Side-chain chemistry for a minibinder against archaemetzincin

Archaemetzincin from Methanomicrobiales presents a binder with a mixed surface, and the chemical problem is to satisfy all of it at once. Archaemetzincins belong to the zinc-dependent metalloproteases, whose signature motif places histidines around a metal site. The binder studied here is a minibinder of 65 residues. Its structures and the effects of its substitutions on binding are all computed predictions; none has been measured in an experiment.

Target sequence: MSIILIPIGKVNPADITMLEEPLEAVFSRAVVTGKRIALPAAARNAARNQYDAEVMLEFLSLSGETAGYDRVLGVTDVDLYLPGMNFVFGLAGRRNAVISLHRLRQSFYGLPEDTEVFRRRAVVEAVHELGHTFGLSHCEDPRCVMHFSNTIAETDRKGPAFWTVCHPRVKTGEAGRR

Starting design: VREEVERKEGVDPDGWRWLVFSFEDDDGDVFSFTVGNENEDFTDEEIERYKEAFMRFVERELRRR

This is the structural model for those sequences.
């Protein structure tokens, strides 16, 4: 039972491989990085300078690189959208998800680069999208990544032991069913 | 049959605002998307527009076989 990370288009390999250990820790599954696939031309919206996330997700689901893996996370550095949205960070369906690093960088917002903030945001986004594929929608543990709302003081403390409550559900491999 | 769309919001330590929509179908498959705002809350108009966009995505996914 393993998770595969699929680079879609040009993505700095370090920005992919940095996700492996955190995701292995959260999901108690082997995480490997697969072969990069090309950006699908059919997803491109030139007027928006963005890619349709749903088309991206479909393209990923049809890739032969994903065979034999429990979950698939596509990682891209291009900006994603859905019709009716200005953008999205990520999109998850059945057993596949896709995330974009594009808007997770501080430089996108005109701020100085901060590798640790970027890494934290990328890990949080990846865990969030994959967590939904295991049936995780909310966690009561204030340190859990699936526990976004509520108290700033709790999120300000340590980096999360944030999967303590959610971790048993992920280990059993449940997809939100009983 | 469960057809309820769930919405979750959060703020990380750096002030990043997260908004997540999710839907679980009858087979236990979960669909979701995530958006965020740096330093700004989402307006009610944005949330409703995003919910509609998410619902359309879910509807298209459920029609695929």
């Amino acid at each position: 039972m393993s998770i595969i990370l699929i680079p879609i288009g040009k993505v700095n390999p370090a920005d992919i491989t940095m996700l492996e250990e955190p995701l292995e820790a959260v999901f108690s599954r082997a995480v490997v990085t697969g072969k990069r696939i090309a950006l699908p031309a059919a997803a491109r919206n030139a007027a928006r300078n963005q890619y349709d996330a749903e088309v991206m997700l479909e393209f990923l689901s049809l890739s032969g690189e994903t065979a034999g893996y429990d979950r698939v996370l596509g990682v891209t550095d291009v900006d994603l959208y859905l019709p009716g949205m200005n953008f999205v960070f990520g999109l998850a369906g059945r057993r596949n998800a896709v995330i974009s690093l594009h808007r997770l960088r501080q430089s996108f917002y005109g701020l100085p680069e901060d590798t640790e903030v970027f890494r934290r945001r990328a890990v949080v986004e990846a865990v969030h999208e994959l967590g939904h594929t295991f049936g995780l929608s909310h966690c009561e543990d204030p340190r859990c990544v699936m526990h976004f709302s509520n108290t700033i003081a709790e999120t300000d403390r340590k980096g999360p032991a944030f999967w303590t409550v959610c971790h048993p559900r992920v280990k059993t491999g449940e997809a939100g069913r009983r | 049959v469960r057809e309820e769309v769930e919405r979750k919001e959060g703020v990380d330590p750096d002030g990043w605002r997260w908004l997540v929509f999710s839907f679980e179908d009858d087979d236990g498959d979960v669909f979701s998307f995530t958006v965020g705002n740096e330093n700004e809350d989402f307006t009610d108009e944005e949330i409703e527009r995003y919910k509609e966009a998410f619902m359309r995505f879910v509807e298209r996914e459920l029609r695929r076989r």

Three kinds of surface meet at this site. One is greasy: the target's Leu57, Leu82, Met85, Val88 and Leu91 offer hydrophobic side chains. Another is charged, with target Glu54 and Glu129 on the acidic side and Arg94, Arg120 and Arg121 on the basic side. The third is an area of histidines and aromatics, including His132, His138 and Phe148. Through the middle runs a target strand, residues 89 to 93, whose backbone can pair with a strand of the binder.

The starting design addresses each of these. Its third strand pairs with the target strand through the backbones of binder Ser32 and Thr34, while binder Phe33 reaches the greasy patch. Its helix adds Tyr50, Ala53 and Phe57 to the same patch, and Arg60 forms a salt bridge with target Glu54. Binder Trp16 and Trp18 cover target Phe89 and its neighbors, and binder Asp14 pairs with target Arg120. In what follows, each variant is compared with the current lead, which at the outset is this starting design.

The first variant carries p.Phe33Tyr, in the middle of the binder's third strand. It is expected to be a weaker binder than the current lead, which therefore stays unchanged. Phe33 packs against target Leu82, Met85, Val88 and Leu91. With Tyr33, the model gives no placement of the new side chain that can be trusted. Tyrosine keeps the aromatic ring but adds a polar hydroxyl, which probably sits poorly among hydrophobic neighbors.

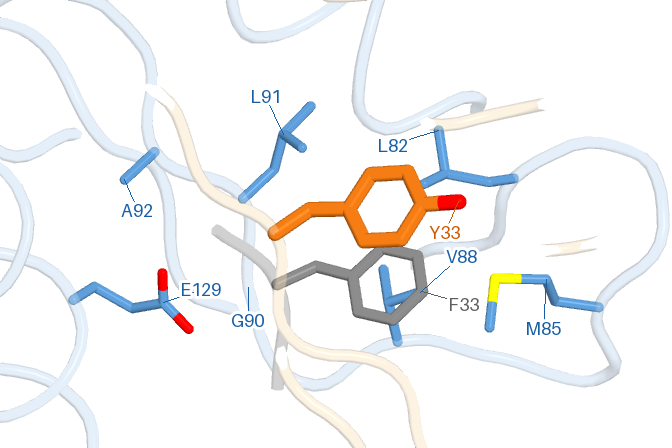
Close-up of p.Phe33Tyr with target Leu82, Met85, Val88 and Leu91 among the residues drawn; the old side chain is gray, the new one orange and the target's residues blue. Only one of the repeated predictions is pictured each time, with dashes for its possible hydrogen bonds; the text goes by what most predictions agree on, which may be fewer bonds.

Next comes p.Ala53Arg, on the binder's helix. It is predicted to leave binding about where it was, and the lead is kept. Ala53 is a small residue resting on target Gly84 and Met85. Arg53 still lies against Met85 and gains a salt bridge with target Glu54, a natural match of opposite charges. Elsewhere, binder Trp16 loses its packing on Arg121, Phe33 on Val88 and Val35 on Phe87. These losses may offset the new salt bridge.

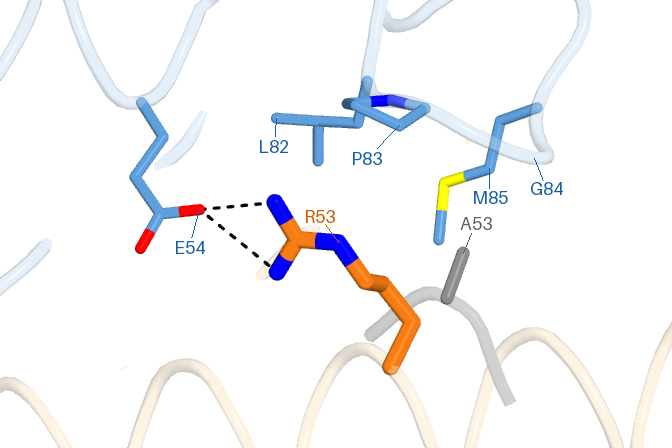
Close-up of p.Ala53Arg, with target Glu54, Leu82, Pro83, Gly84 and Met85 drawn.

The third variant tests p.Val20Ser, in the binder's second strand. The modelled interface improves, and this variant becomes the current lead. On its face the change looks like a loss: Val20 packs against target His128 and Phe148, whereas Ser20 makes only slight contact with His132. Binder Val30, on the neighboring strand, gains a hydrogen bond between its backbone and that of target Arg94. A small polar residue may be more at ease than valine near the histidines, but the contacts only partly account for the gain.

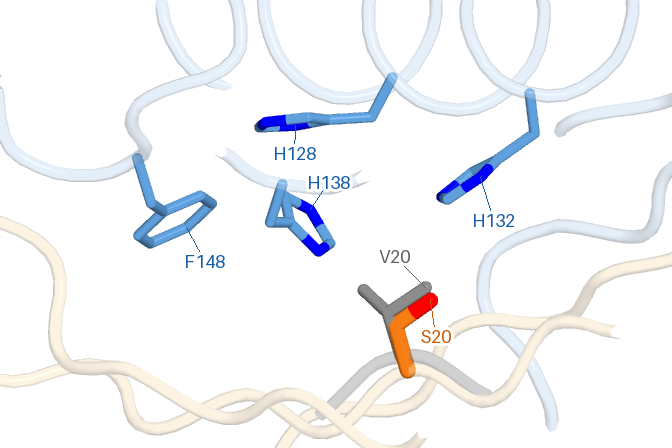
Close-up of p.Val20Ser, with target His128, His132, His138 and Phe148 drawn.

In the next variant the substitution is p.Lys8Phe, in the binder's first strand. It is expected to be a stronger binder than the current lead and takes its place. Lys8 packs on target His138 alone, while Phe8 spreads across Ser137, His138 and Phe148. An uncharged aromatic ring plausibly suits this surface better than a lysine, whose positive charge finds no acidic partner in the model.

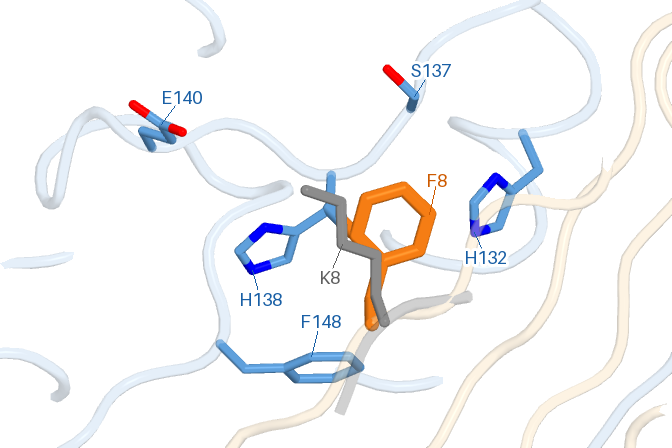
Close-up of p.Lys8Phe, with target His132, Ser137, His138, Glu140 and Phe148 drawn.

The helix is changed again in p.Phe57Thr. This substitution is predicted to diminish binding by a large margin, so the lead stands. Phe57 is packed against target Leu82 and Leu91 and lies along Glu54. Thr57 has no reliably modelled position at the interface. Threonine is much smaller than phenylalanine and partly polar, so it probably cannot fill the same hydrophobic space.

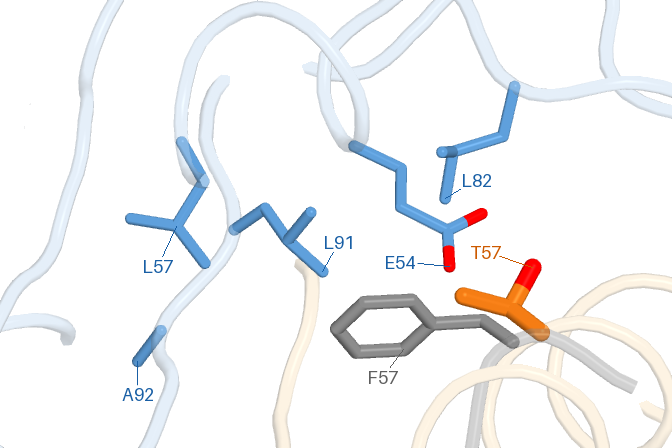
Close-up of p.Phe57Thr, with target Glu54, Leu57, Leu82, Leu91 and Ala92 drawn.

At the start of the same helix, p.Arg49Phe is the next substitution. Here too the modelled interface deteriorates sharply, and the lead does not change. The side chain of Arg49 forms a hydrogen bond to the backbone of target Gly84. Phe49 finds no lasting contact with the target, and binder Ala53 loses its packing on Gly84 as well. Phenylalanine has no polar group with which to replace the hydrogen bond, which is a likely part of the cost.

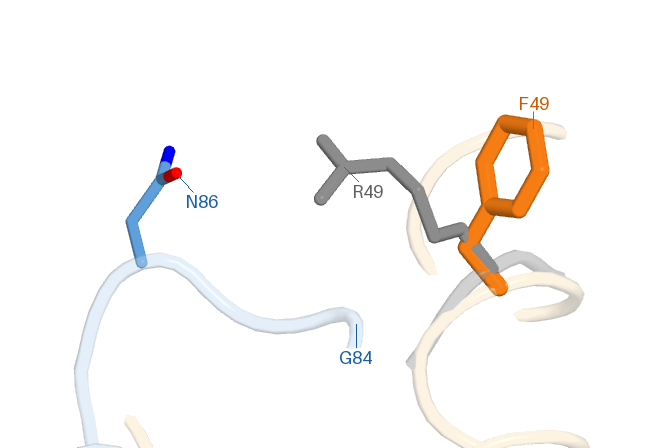
Close-up of p.Arg49Phe, with target Gly84 and Asn86 drawn.

Position 8 is revisited with p.Phe8His. Predicted binding is essentially unchanged, and Phe8 is retained. This is instructive, because the contacts differ a great deal: Phe8 packs on target Ser137, His138 and Phe148, while His8 settles against nothing in particular. The contacts do not explain why the two come out level. They do caution against crediting the whole benefit of Phe8 to its packing.

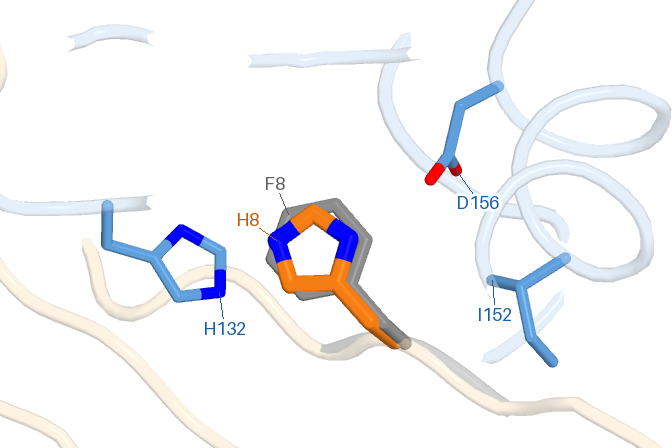
Close-up of p.Phe8His, with the old binder laid onto the new pose and target His132, Ile152 and Asp156 drawn.

The substitution p.Phe33Tyr now returns, this time in a lead that already carries Phe8 and Ser20. Once more it is expected to be a weaker binder, and Phe33 remains. In this background Tyr33 is clearly placed and packs on the same four target residues as Phe33: Leu82, Met85, Val88 and Leu91. Since the list of contacts is identical, the difference probably lies in the added hydroxyl, a polar group in a hydrophobic setting.

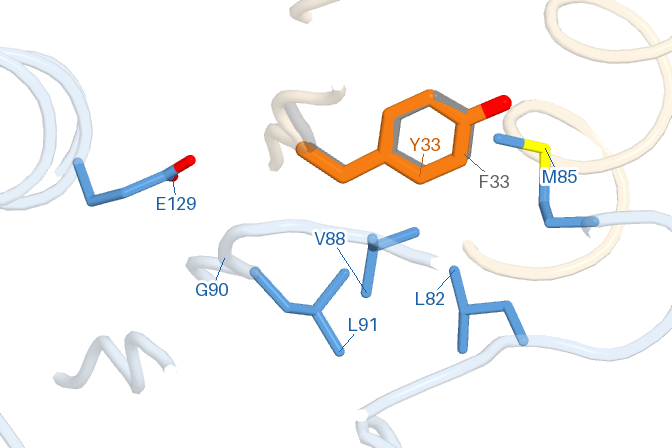
Close-up of p.Phe33Tyr in the later background, with target Leu82, Met85, Val88, Gly90, Leu91 and Glu129 drawn.

On the helix, p.Tyr50Asn follows. The variant is predicted to diminish binding, and the lead is kept. Both Tyr50 and Asn50 pack on target Met85, so the main contact survives in name. Asparagine is smaller and has no aromatic ring, and it likely covers the methionine less well. Two contacts are also lost elsewhere on the binder: the packing of Ala53 on Gly84 and the salt bridge between Arg64 and target Glu58.

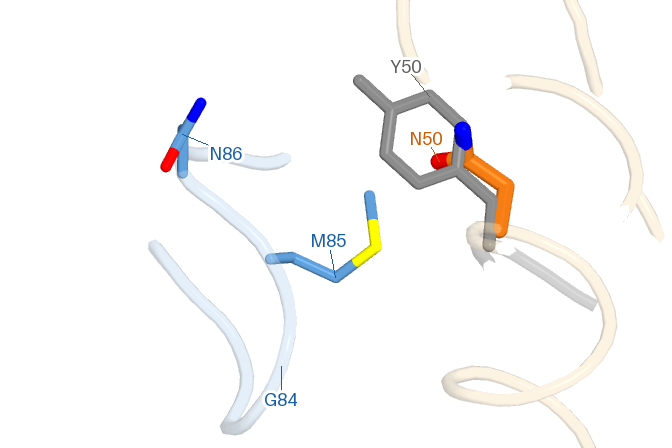
Close-up of p.Tyr50Asn, with target Gly84, Met85 and Asn86 drawn.

Further along the helix, the next variant carries p.Glu61Pro. It is expected to be a far weaker binder, and the lead is unaffected. Glu61 has a mixed position. It lies near target Glu54, a like charge, but it also forms a salt bridge with target Arg94 and a hydrogen bond to Arg94 through its own backbone. Pro61 cannot be placed with confidence. Proline brings no charge to pair with the arginine and tends to disrupt helices, which together offer a reasonable explanation.

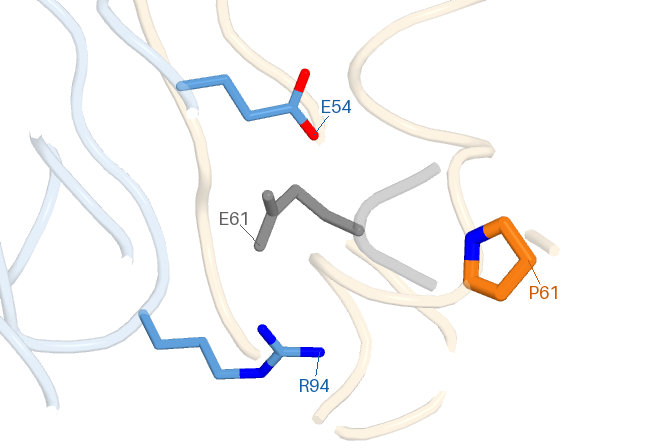
Close-up of p.Glu61Pro, with the variant laid onto the earlier design's pose and target Glu54 and Arg94 drawn.

Attention moves to a loop with p.Pro13Met. Binding is predicted to hold steady, so Pro13 stays. Proline grazes target Arg120, and methionine does little more, touching Arg120 and Thr151 lightly. Swapping one uncharged side chain for another here adds no substantial contact, which fits the flat result.

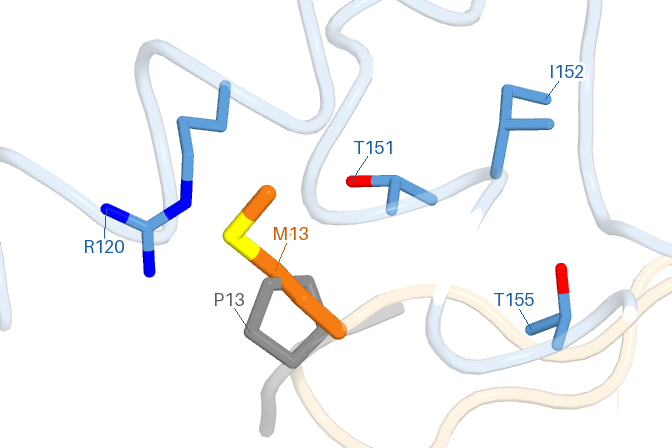
Close-up of p.Pro13Met, with target Arg120, Thr151, Ile152 and Thr155 drawn.

The neighboring loop residue changes in p.Asp14Lys. The modelled interface deteriorates, and Asp14 is kept. Asp14 forms a salt bridge with target Arg120. Lys14 turns to a different partner, target Asp114, and packs on Val117. Binder Thr34 gains packing on Phe89, but Phe8 loses His138 and Trp16 loses Tyr109. The reversal of charge probably matters most, since it trades an attraction to Arg120 for a repulsion.

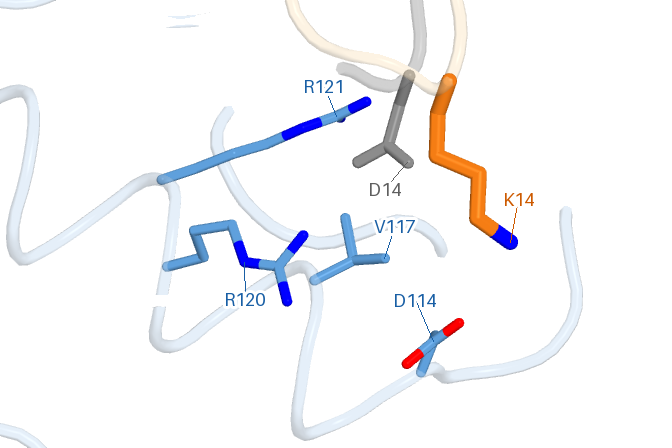
Close-up of p.Asp14Lys, with target Asp114, Val117, Arg120 and Arg121 drawn.

Two substitutions arrive together in the next variant, p.Gly28Leu in the third strand and p.Ala53Trp on the helix. The pair is expected to be a weaker binder, and neither is carried forward. Gly28 only brushes target Ala175, Gly176 and Arg177, while Leu28 packs on Arg177. Trp53 reaches Glu54, Leu82, Met85 and Leu91, more than Ala53 does, but gives up Gly84. New contacts also form at binder Asp25, Thr34 and Glu38. Against these, Asp14 loses its salt bridge with Arg120, and Trp16 loses Leu104 and Arg121. The added bulk may disturb contacts at a distance, but the pair cannot show which substitution is responsible.

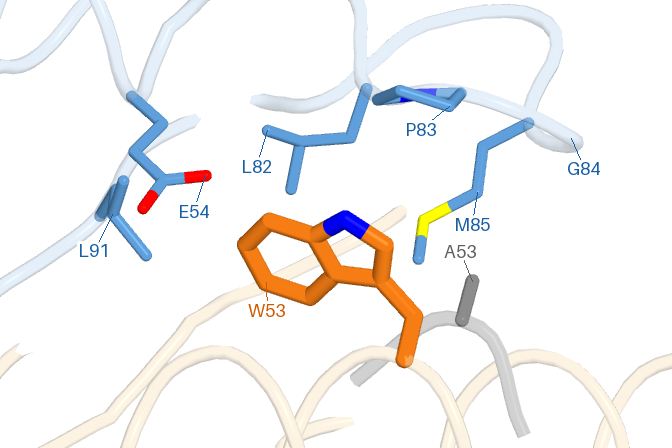
Close-up of p.Ala53Trp, with target Glu54, Leu82, Pro83, Gly84, Met85 and Leu91 drawn.

The loop at position 13 is tried again with p.Pro13Arg. This substitution is predicted to boost binding, and the variant becomes the current lead. Arg13 packs on target Arg120 despite the like charge, and it forms a salt bridge with target Glu154. That ionic pair, which neither proline nor methionine can make, is the likeliest source of the gain. Elsewhere, binder Phe57 picks up Leu57 while Phe33 loses Leu82.

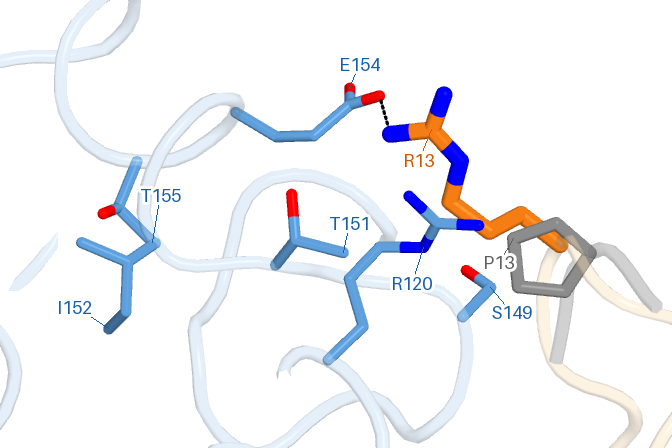
Close-up of p.Pro13Arg, with target Arg120, Ser149, Thr151, Ile152, Glu154 and Thr155 drawn.

Another pair follows: p.Phe33Leu in the third strand and p.Glu38Pro in the loop after it. The variant is expected to be a stronger binder than the current lead, and both substitutions are carried forward. In the lead, Phe33 packs on target Met85 and Val88; Leu33 keeps both and adds Leu91. Position 38 packs on target Tyr109 before and after. Leucine is hydrophobic throughout, as this patch seems to favor, but the two substitutions were not separated, so the gain belongs to the pair.

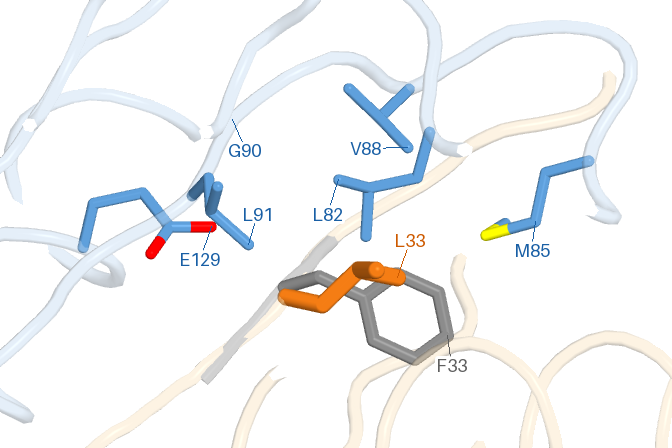
Close-up of p.Phe33Leu, with target Leu82, Met85, Val88, Gly90, Leu91 and Glu129 drawn.

In the first strand, p.Glu6Tyr comes next. Predicted binding barely moves, and Glu6 stays. Glu6 has a hydrogen bond to target Ser137, and Tyr6 has no stable contact at all. Losing that bond without a visible penalty suggests that it contributes little to the predicted affinity.

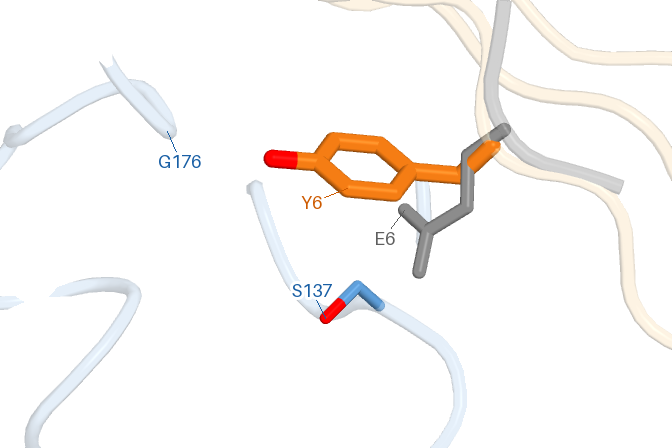
Close-up of p.Glu6Tyr, with target Ser137 and Gly176 drawn.

The same strand is altered in p.Glu9Arg. The variant is predicted to bind about as well as the current lead, which is retained. Neither Glu9 nor Arg9 has a steady contact with the target, so even a full reversal of charge has little to act on. Binder Ser20 gains packing on Phe148, with no clear effect on the prediction.

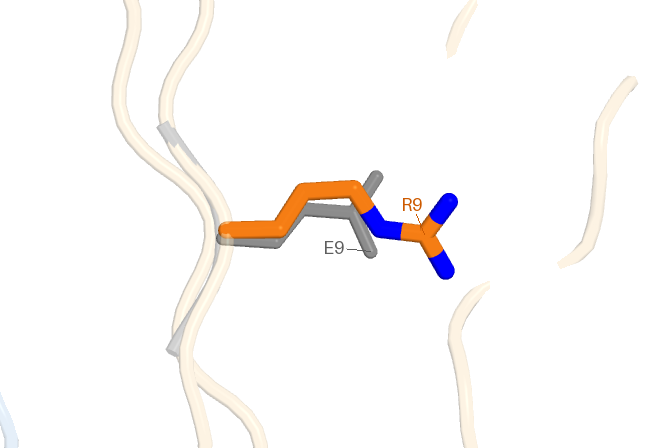
Close-up of p.Glu9Arg, where no target residue is close enough to be drawn.

The overall best is therefore the lead that carries Phe8, Arg13, Ser20, Leu33 and Pro38. It is expected to be a far stronger binder than the starting design, and its interface is modelled with confidence.

Final design: VREEVERFEGVDRDGWRWLSFSFEDDDGDVFSLTVGNPNEDFTDEEIERYKEAFMRFVERELRRR

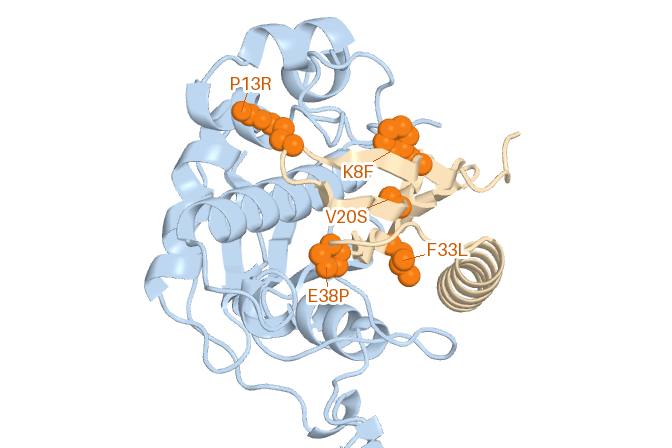
The whole final complex, with the target in pale blue, the binder in pale orange and the side chains that differ from the start as orange spheres.

What does this target want from a binder? The predictions favor, first, a hydrophobic core against Leu82, Met85, Val88 and Leu91. Position 57 wants a large hydrophobic side chain, and threonine there is very costly. Position 33 wants one without a polar group: tyrosine is predicted to be worse in two backgrounds, while leucine does well, though only in company with Pro38. Position 50 favors tyrosine over asparagine. Alongside this core, the third strand's backbone pairing with the target strand persists in the final model, although no variant tests it directly.

Charge needs to be matched locally. The predictions favor an acid at position 14, facing Arg120, and one at position 61, facing Arg94, where proline is especially damaging. Arginine is favored at position 13, probably through Glu154, although that salt bridge is not among the confident contacts of the final model. Arginine is also favored over phenylalanine at position 49, with the same reservation about its hydrogen bond to Gly84.

Near the histidines, phenylalanine or histidine serves at position 8, with phenylalanine predicted to improve on lysine, and a small serine is preferred to valine at position 20. Position 53 tolerates alanine or arginine; tryptophan looks doubtful, but it was tried only together with Leu28. Positions 6 and 9 appear permissive. The things to avoid are polar groups in the greasy patch, a positive charge in place of Asp14, and proline within the helix. A longer list of contacts is not a reliable guide by itself, since Ser20 is predicted to help while touching less.